Editing a minibinder against a VOC domain-containing protein

The target is a VOC domain-containing protein from Actinomycetota.

Target sequence: MSEQRARALHHLDLWVGDLDRAIDEWGWLLGEVGWEVDPARSSWTHPDGTYLFIEHSPDQADAVYDRMRPGINHLALSIESRVRLDRIRAESTAHGWHEMYADRYPHAGGDAHVALYLESSEGFEVEVVLGD

Starting binder sequence: SLAEIIRRYQAILAESEKNPEMTISFFLHLGVELYQEIKEQIANDPEFEKAYVEFALAARKAESREEIIALFKAFLERLLELAQ

Predicted complex (target, then binder):
Amino acid sequence: MSEQRARALHHLDLWVGDLDRAIDEWGWLLGEVGWEVDPARSSWTHPDGTYLFIEHSPDQADAVYDRMRPGINHLALSIESRVRLDRIRAESTAHGWHEMYADRYPHAGGDAHVALYLESSEGFEVEVVLGD
Amino acid sequence: SLAEIIRRYQAILAESEKNPEMTISFFLHLGVELYQEIKEQIANDPEFEKAYVEFALAARKAESREEIIALFKAFLERLLELAQ
């Protein structure tokens, strides 16, 4: 039996402007990359135990998200199937995502890097990275 | 055990209630932390899942610390009842 690797990240807490829309957009994407949703659609858990909690916090600033400000510029998620990566690309617009750097897919990040770059309706960038 | 975990969260909630820096968002996330800790033990048990979903949906609408703390206390008491 293989040893379970310790996760480097315990969880992320993502604050969003429109919770219902974010749940739909992120829930689709996270499901496609193999994360499991909780019954309340509050968190999604990766097989390694890392979870993403999505909320609209009453404590958040009344401001539009801007990935160009200091902070997290983007999040990269892993996927192990090129076929599924291509399917995510084809379906992403129907689920609220906008493809970035589409003319350079799948090598927008360099010749040895295989990834899809997506922007949520609120402008959050997610990179879906193939491979190990 | 499940009951020991639930009682630990009751103690965390009681202590956190005393700290005004613990905002509504802290308690929202505390609920998710509890779910993440117990989810395998309550897997496929509809009464536990129903209790969590009802708490989570109500907590998202809470307008004060007092409201979410009261919701959480009721949630934990219900979970402890189910764990018996």

All structures and binding changes here are computer predictions, not laboratory measurements.

1. Q: The first edit, K39H, replaces a lysine in the binder's second helix that hydrogen-bonds to the target's Thr45. Is this variant predicted to be a weaker or stronger partner than its parent, the starting design? A: Weaker, it appears. The histidine finds no lasting contact, probably because it lacks lysine's reach. The binder's His29 also shifts, leaving the target's His11 and Tyr51 for Asp13, so the cost may extend beyond the edited site.

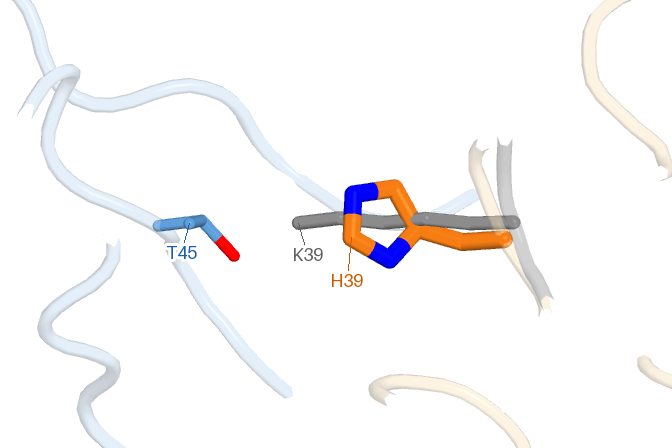
The K39H edit beside the target's Thr45, with the old side chain in gray, the new one in orange and the target in blue. Only one of the repeated predictions is pictured each time, with dashes for its possible hydrogen bonds; the text goes by what most predictions agree on, which may be fewer bonds.

2. Q: T23D changes a binder loop residue that hydrogen-bonds to the target's Asp59. Q36R changes a second-helix glutamine that bonds to the target's Ser43 and Thr45 and lies against Tyr51. Is this design expected to bind worse? A: Yes, worse. Arg36 keeps Thr45 and Tyr51 and reaches the backbone of the target's Gly49, but loses Ser43 and sits near the target's Arg7. The new Asp23, meanwhile, faces Asp59. Both edits bring matching charges together, so repulsion at either site could be responsible.

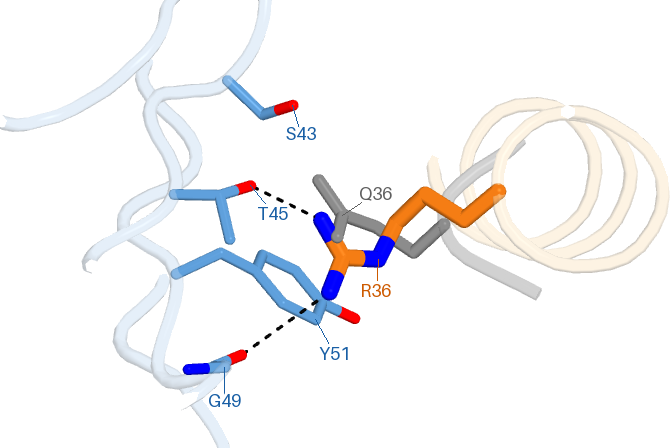
The Q36R edit with the target's Ser43, Thr45, Gly49 and Tyr51.

3. Q: E33R replaces a binder glutamate that only grazes the target's His11 and Tyr51, while Q36S shortens the glutamine serving Ser43, Thr45 and Tyr51. Might you tell me whether the pair makes a weaker predicted binder? A: Yes, a far weaker one. The model no longer places the binder with confidence, so there are no new contacts to read. Serine may be too short to do glutamine's job, or the charge reversal may be unwelcome.

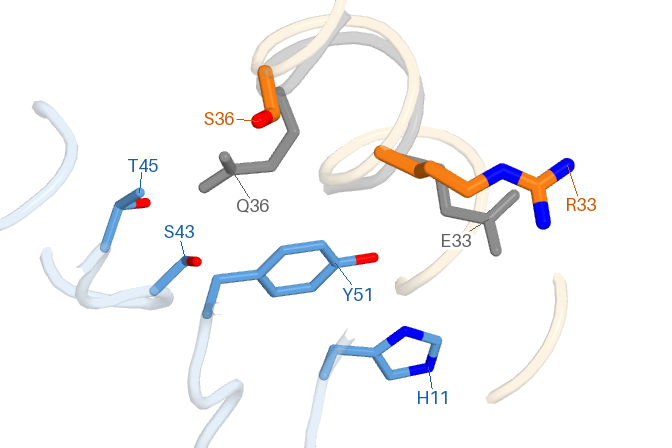
The Q36S and E33R edits with the target's His11, Ser43, Thr45 and Tyr51.

4. Q: The binder's Val32, in the second helix, rests against Tyr51 and Phe53 on the target's strands. Is the V32L variant a weaker or stronger partner in the model? A: Weaker, it appears. Leucine keeps only Phe53. The binder's His29 loses its hydrogen bonds to the target's His11 and Tyr51, which the binder's Glu33 takes over, and its Ser25 lets go of the target's Glu55. The larger side chain plausibly nudges the helix out of position.

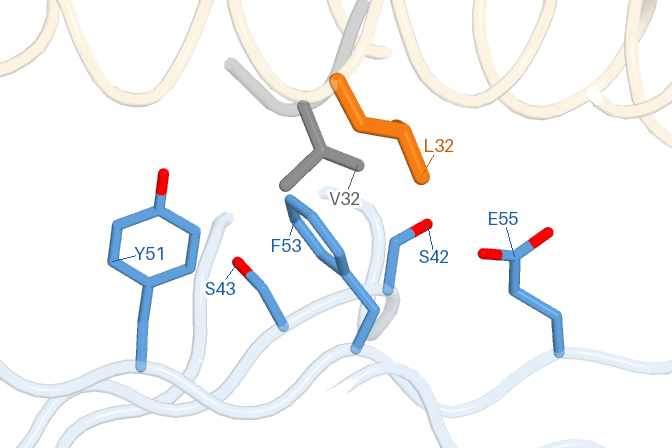
The V32L edit with target residues including Tyr51, Phe53 and Glu55.

5. Q: S25H replaces a second-helix serine that hydrogen-bonds to the target's Glu55, Ser57 and Asp59. Y52H replaces a third-helix tyrosine that bonds to the target's Asp38 and covers the loop from Asp38 to Ala40. Is this design predicted to bind worse? A: Yes, worse. His25 meets the target's Trp15 but retains only the Glu55 bond. His52 hardly reaches its loop, and the binder's Arg60 loses bonds to the target's Arg41 backbone and Ser42. A looser hold on that loop is a likely cause, though either edit could contribute.

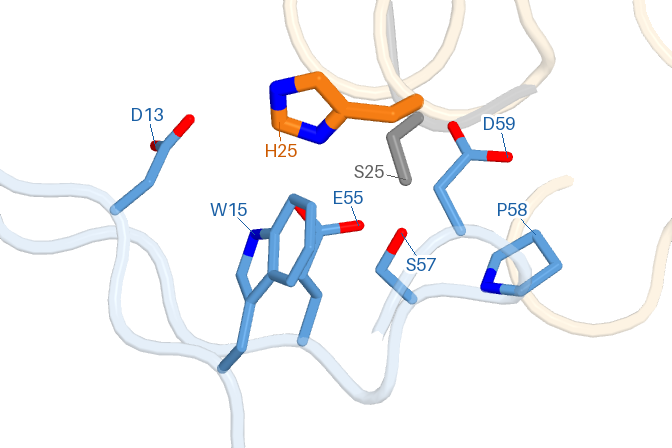
The S25H edit with target residues including Trp15, Glu55, Ser57 and Asp59.

6. Q: S25M removes the same serine's hydroxyl, and A56H enlarges a third-helix alanine that just brushes the target's Ala40 and Ser42. Would you say these edits weaken predicted binding? A: Yes, they make a weaker binder. Met25 lies against the target's Phe53, Glu55 and Ser57, without serine's hydrogen bonds. His56 touches the target's Ala40 and Phe53 and bonds to Ser42, but the binder's Tyr52 loses the target's Asp38 and its His29 loses the Tyr51 bond. The added bulk seems not to repay the polar contacts lost.

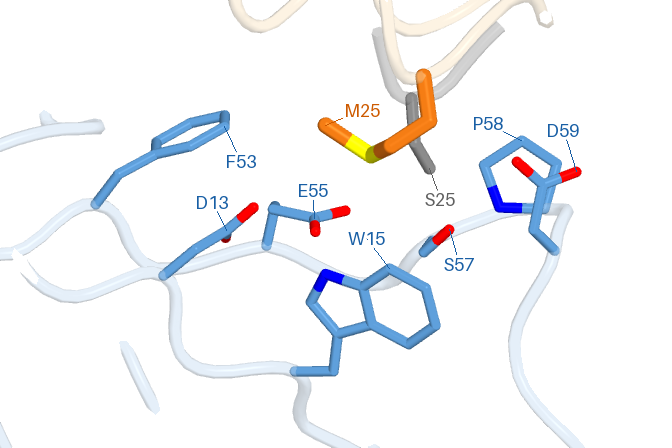
The S25M edit with target residues including Phe53, Glu55, Ser57 and Asp59.

7. Q: L28F changes a second-helix leucine at the fringe of the target's Phe53 and Glu55. N44S changes a binder loop residue with no lasting target contact. Is this variant predicted to be a weaker or stronger partner? A: Stronger, it appears, and it becomes the parent. Phe28 settles against Phe53, while Ser44 stays clear of the target. The binder's Arg60 gains contact with the target's Leu19, although its Lys39 releases Thr45. Contact between the aromatic rings is an appealing explanation, but neither edit is tested alone.

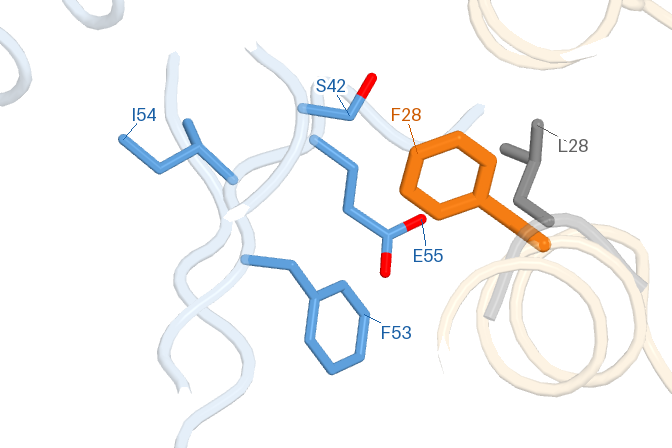
The L28F edit with the target's Ser42, Phe53, Ile54 and Glu55.

8. Q: F28I replaces the ring now touching the target's Phe53, and Q36L replaces the glutamine that bonds to the target's Thr45 and leans on Tyr51. Is this design expected to bind worse than the new parent? A: Yes, worse. Ile28 scarcely reaches Phe53. Leu36 still meets Tyr51, but its hydrocarbon side chain cannot hydrogen-bond to Thr45. Either loss might explain the decline.

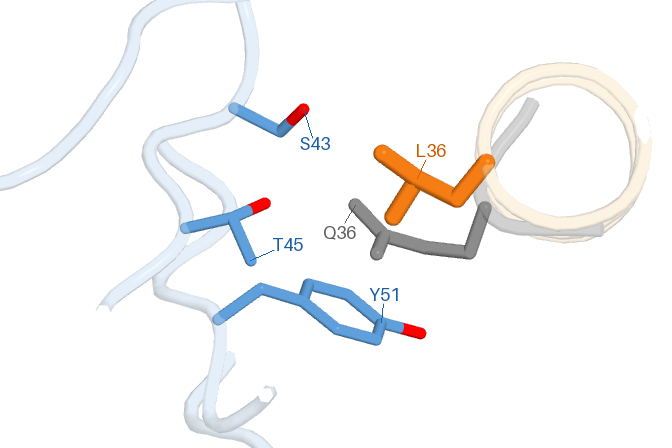
The Q36L edit with the target's Ser43, Thr45 and Tyr51.

9. Q: F28N, on its own, puts a small polar amide in place of the binder's ring beside the target's Phe53. Could you tell me whether that makes a weaker predicted binder? A: Not weaker, just about equivalent, and the parent stays. Asn28 still touches Phe53, though the binder's Tyr52 loses its bond to the target's Asp38. An aromatic ring is apparently not essential here, which tempers the explanation offered for design 7.

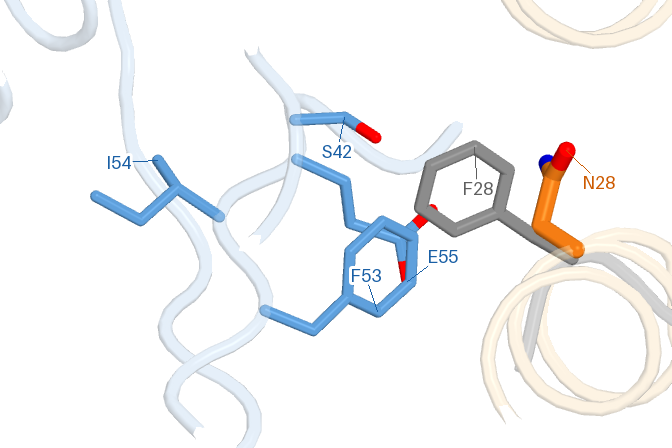
The F28N edit with the target's Ser42, Phe53, Ile54 and Glu55.

10. Q: In this parent, the binder's Ser25 hydrogen-bonds to the target's Glu55 and, through its backbone, to Asp59. Is the S25M variant, with no accompanying edit, a weaker or stronger predicted partner? A: Much weaker, it appears, and no reliable arrangement of the complex emerges. Together with designs 5 and 6, this suggests that the acidic patch suits a small hydrogen-bond donor better than a bulky residue. Design 6 suffers less from the same edit, but it has a different parent and also carries A56H.

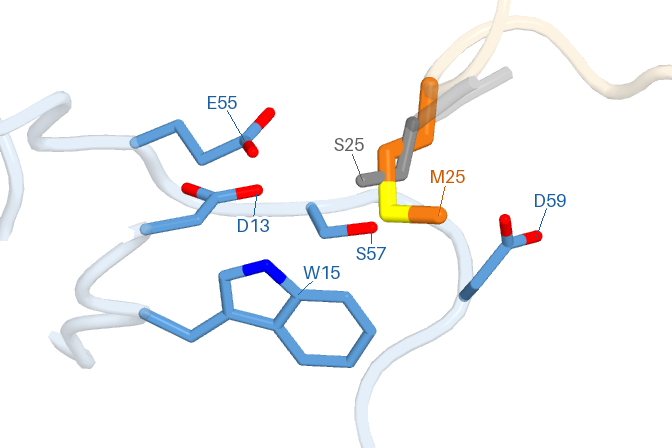
The S25M edit with target residues including Trp15, Glu55, Ser57 and Asp59.

11. Q: H29P replaces a second-helix histidine that bonds to the target's His11 and Tyr51 and touches Phe53. A62K changes a binder loop residue skimming the target's Pro58. Does the model expect this design to bind worse? A: Yes, worse. Pro29 retains only Phe53, and Lys62 remains marginal. The binder's Ser25 loses its bond to the target's Glu55, and its Phe28 leaves Phe53. Proline is the likelier cause, since it removes histidine's hydrogen bonds and tends to distort helices, but the edits are not separated.

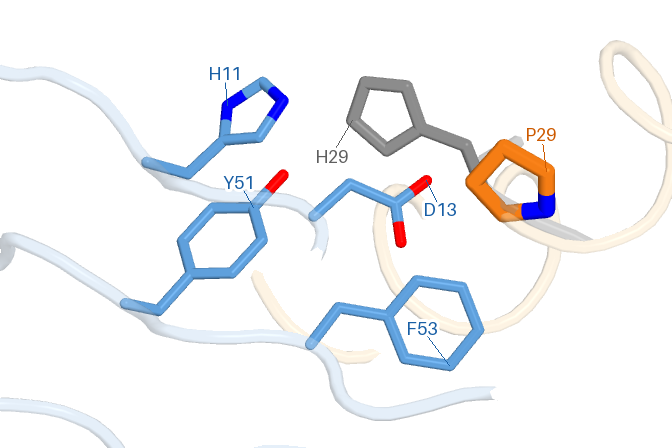
The H29P edit with the target's His11, Asp13, Tyr51 and Phe53.

12. Q: Y52E replaces the binder tyrosine that bonds to the target's Asp38 and spreads over Pro39 and Ala40. I wonder, does this weaken predicted binding? A: Yes, by a large margin. Glu52 brings a negative charge up to Asp38 and preserves none of tyrosine's contacts. Repulsion and the missing ring probably both matter.

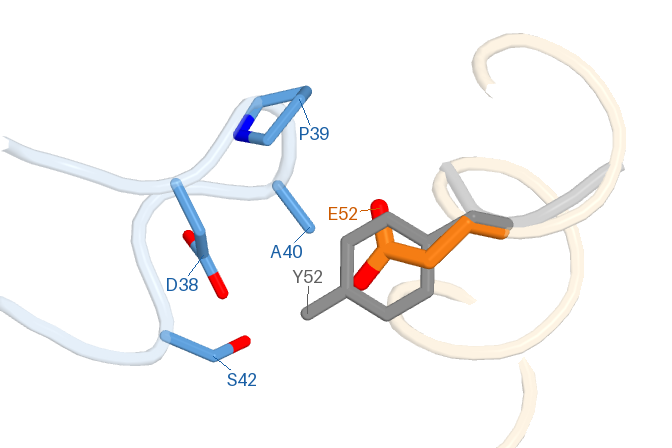
The Y52E edit with the target's Asp38, Pro39, Ala40 and Ser42.

13. Q: Ile24, at the start of the binder's second helix, rests on the target's Pro58 and bonds through its backbone to Asp59. Is the I24V variant a weaker or stronger partner in the model? A: Stronger, it appears, and it becomes the parent. Valine, one carbon smaller, keeps both interactions, and the binder's Lys39 regains its bond to the target's Thr45. The helix may sit more comfortably, but the local contacts do not explain the gain.

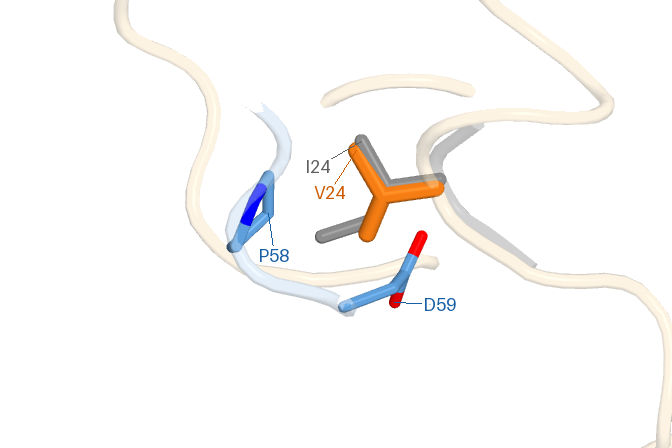
The I24V edit with the target's Pro58 and Asp59.

14. Q: F28Y adds a hydroxyl to the binder's ring beside the target's Phe53, and Y52K puts a positive charge where tyrosine meets the target's Asp38, Pro39 and Ala40. Is this design predicted to bind worse? A: Yes, far worse. Tyr28 keeps Phe53 and adds the target's Glu55. Lys52 forms a salt bridge with Asp38 but gives up Pro39 and Ala40, and the binder's Arg60 loses its bond to the target's Ser42. F28Y may share the blame, yet designs 5 and 12 also suggest that this loop needs tyrosine's broad surface, which an opposite charge seems unable to replace.

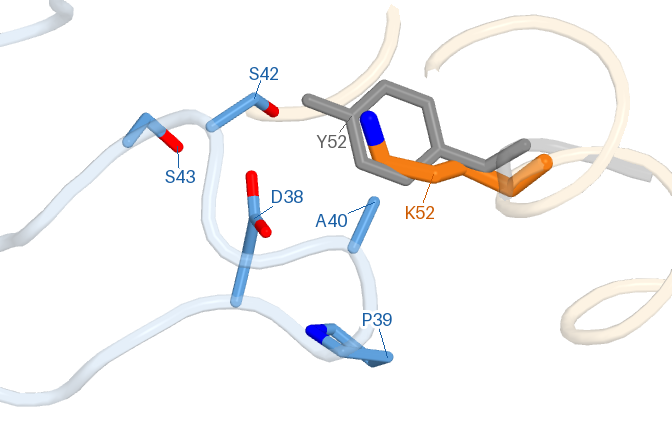
The Y52K edit with target residues including Asp38, Pro39, Ala40 and Ser42.

15. Q: I5T changes a first-helix binder residue with no persistent target contact, and E63Q neutralizes a binder loop residue that lightly brushes the target's Pro58. Might you tell me whether predicted binding weakens? A: Not weaker, just about equivalent, so neither edit is kept. Thr5 stays off the target and Gln63 remains peripheral, which probably explains why so little changes.

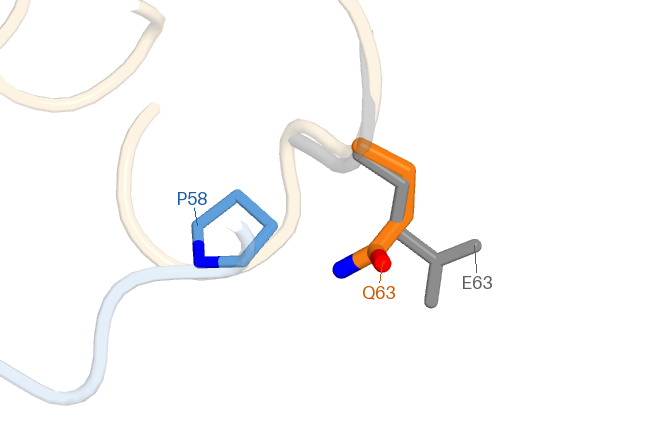
The E63Q edit with the target's Pro58.

16. Q: A43K lies in a binder loop and E77A in the fourth helix, and neither original residue holds on to the target. Is this variant a weaker or stronger predicted partner? A: Apparently neither, and the parent stays. Lys43 forms a salt bridge with the target's Glu36, while Ala77 remains uninvolved. The binder's Phe28 and Val32 gain contacts, but its Gln36, Lys39 and Arg60 lose hydrogen bonds to the target's Ser43, Thr45 and Arg41 backbone, respectively. The gains and losses may cancel.

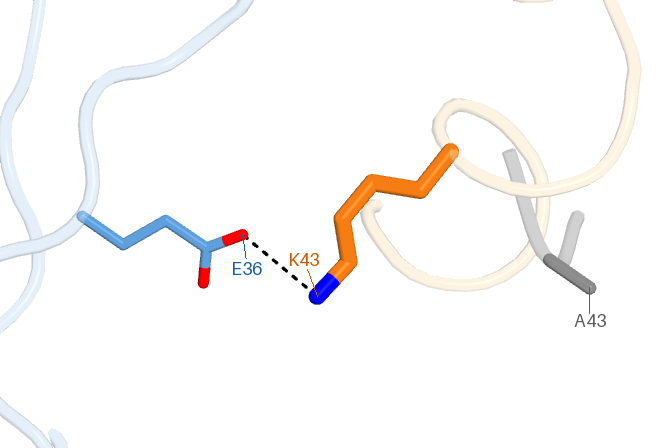
The A43K edit with the target's Glu36, the old binder laid onto the new pose.

The best overall is design 13, carrying I24V, L28F and N44S. It is predicted to bind far better than the starting design, and its interface is modelled with confidence.

Final binder sequence: SLAEIIRRYQAILAESEKNPEMTVSFFFHLGVELYQEIKEQIASDPEFEKAYVEFALAARKAESREEIIALFKAFLERLLELAQ

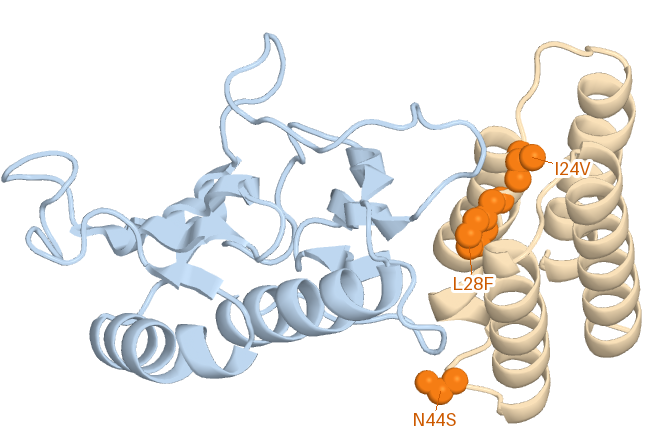
The final complex, with the target in pale blue, the binder in pale orange and the side chains that differ from the start as orange spheres.

What does this target want from a binder? Around its Glu55, Pro58 and Asp59, the predictions favor small side chains: the binder's Thr23 and Ser25 for hydrogen bonds, and Val24 for a compact nonpolar contact. Across its strands, they favor the binder's Val32 against Phe53, His29 against His11 and Tyr51, and the neutral Gln36 bonding to Ser43 and Thr45, with Lys39 also reaching Thr45. Binder position 28 adjoins Phe53, where phenylalanine and asparagine fare about equally. On the target's loop from Asp38 to Ser42, the binder's Tyr52 appears central, offering both a ring and a hydroxyl. It is supported by the binder's Tyr35, Glu49, Val53 and Arg60, none of which is itself edited.

The predictions argue against extra bulk at binder positions 25 and 32 and against either charge at 52. With less certainty, because the edits come in pairs, they also disfavor an acid at 23, arginine at 36 and proline at 29. A new salt bridge brings no predicted gain in the designs that form one, and both lose existing hydrogen bonds, so the modelled interface favors keeping those bonds while refining the fit.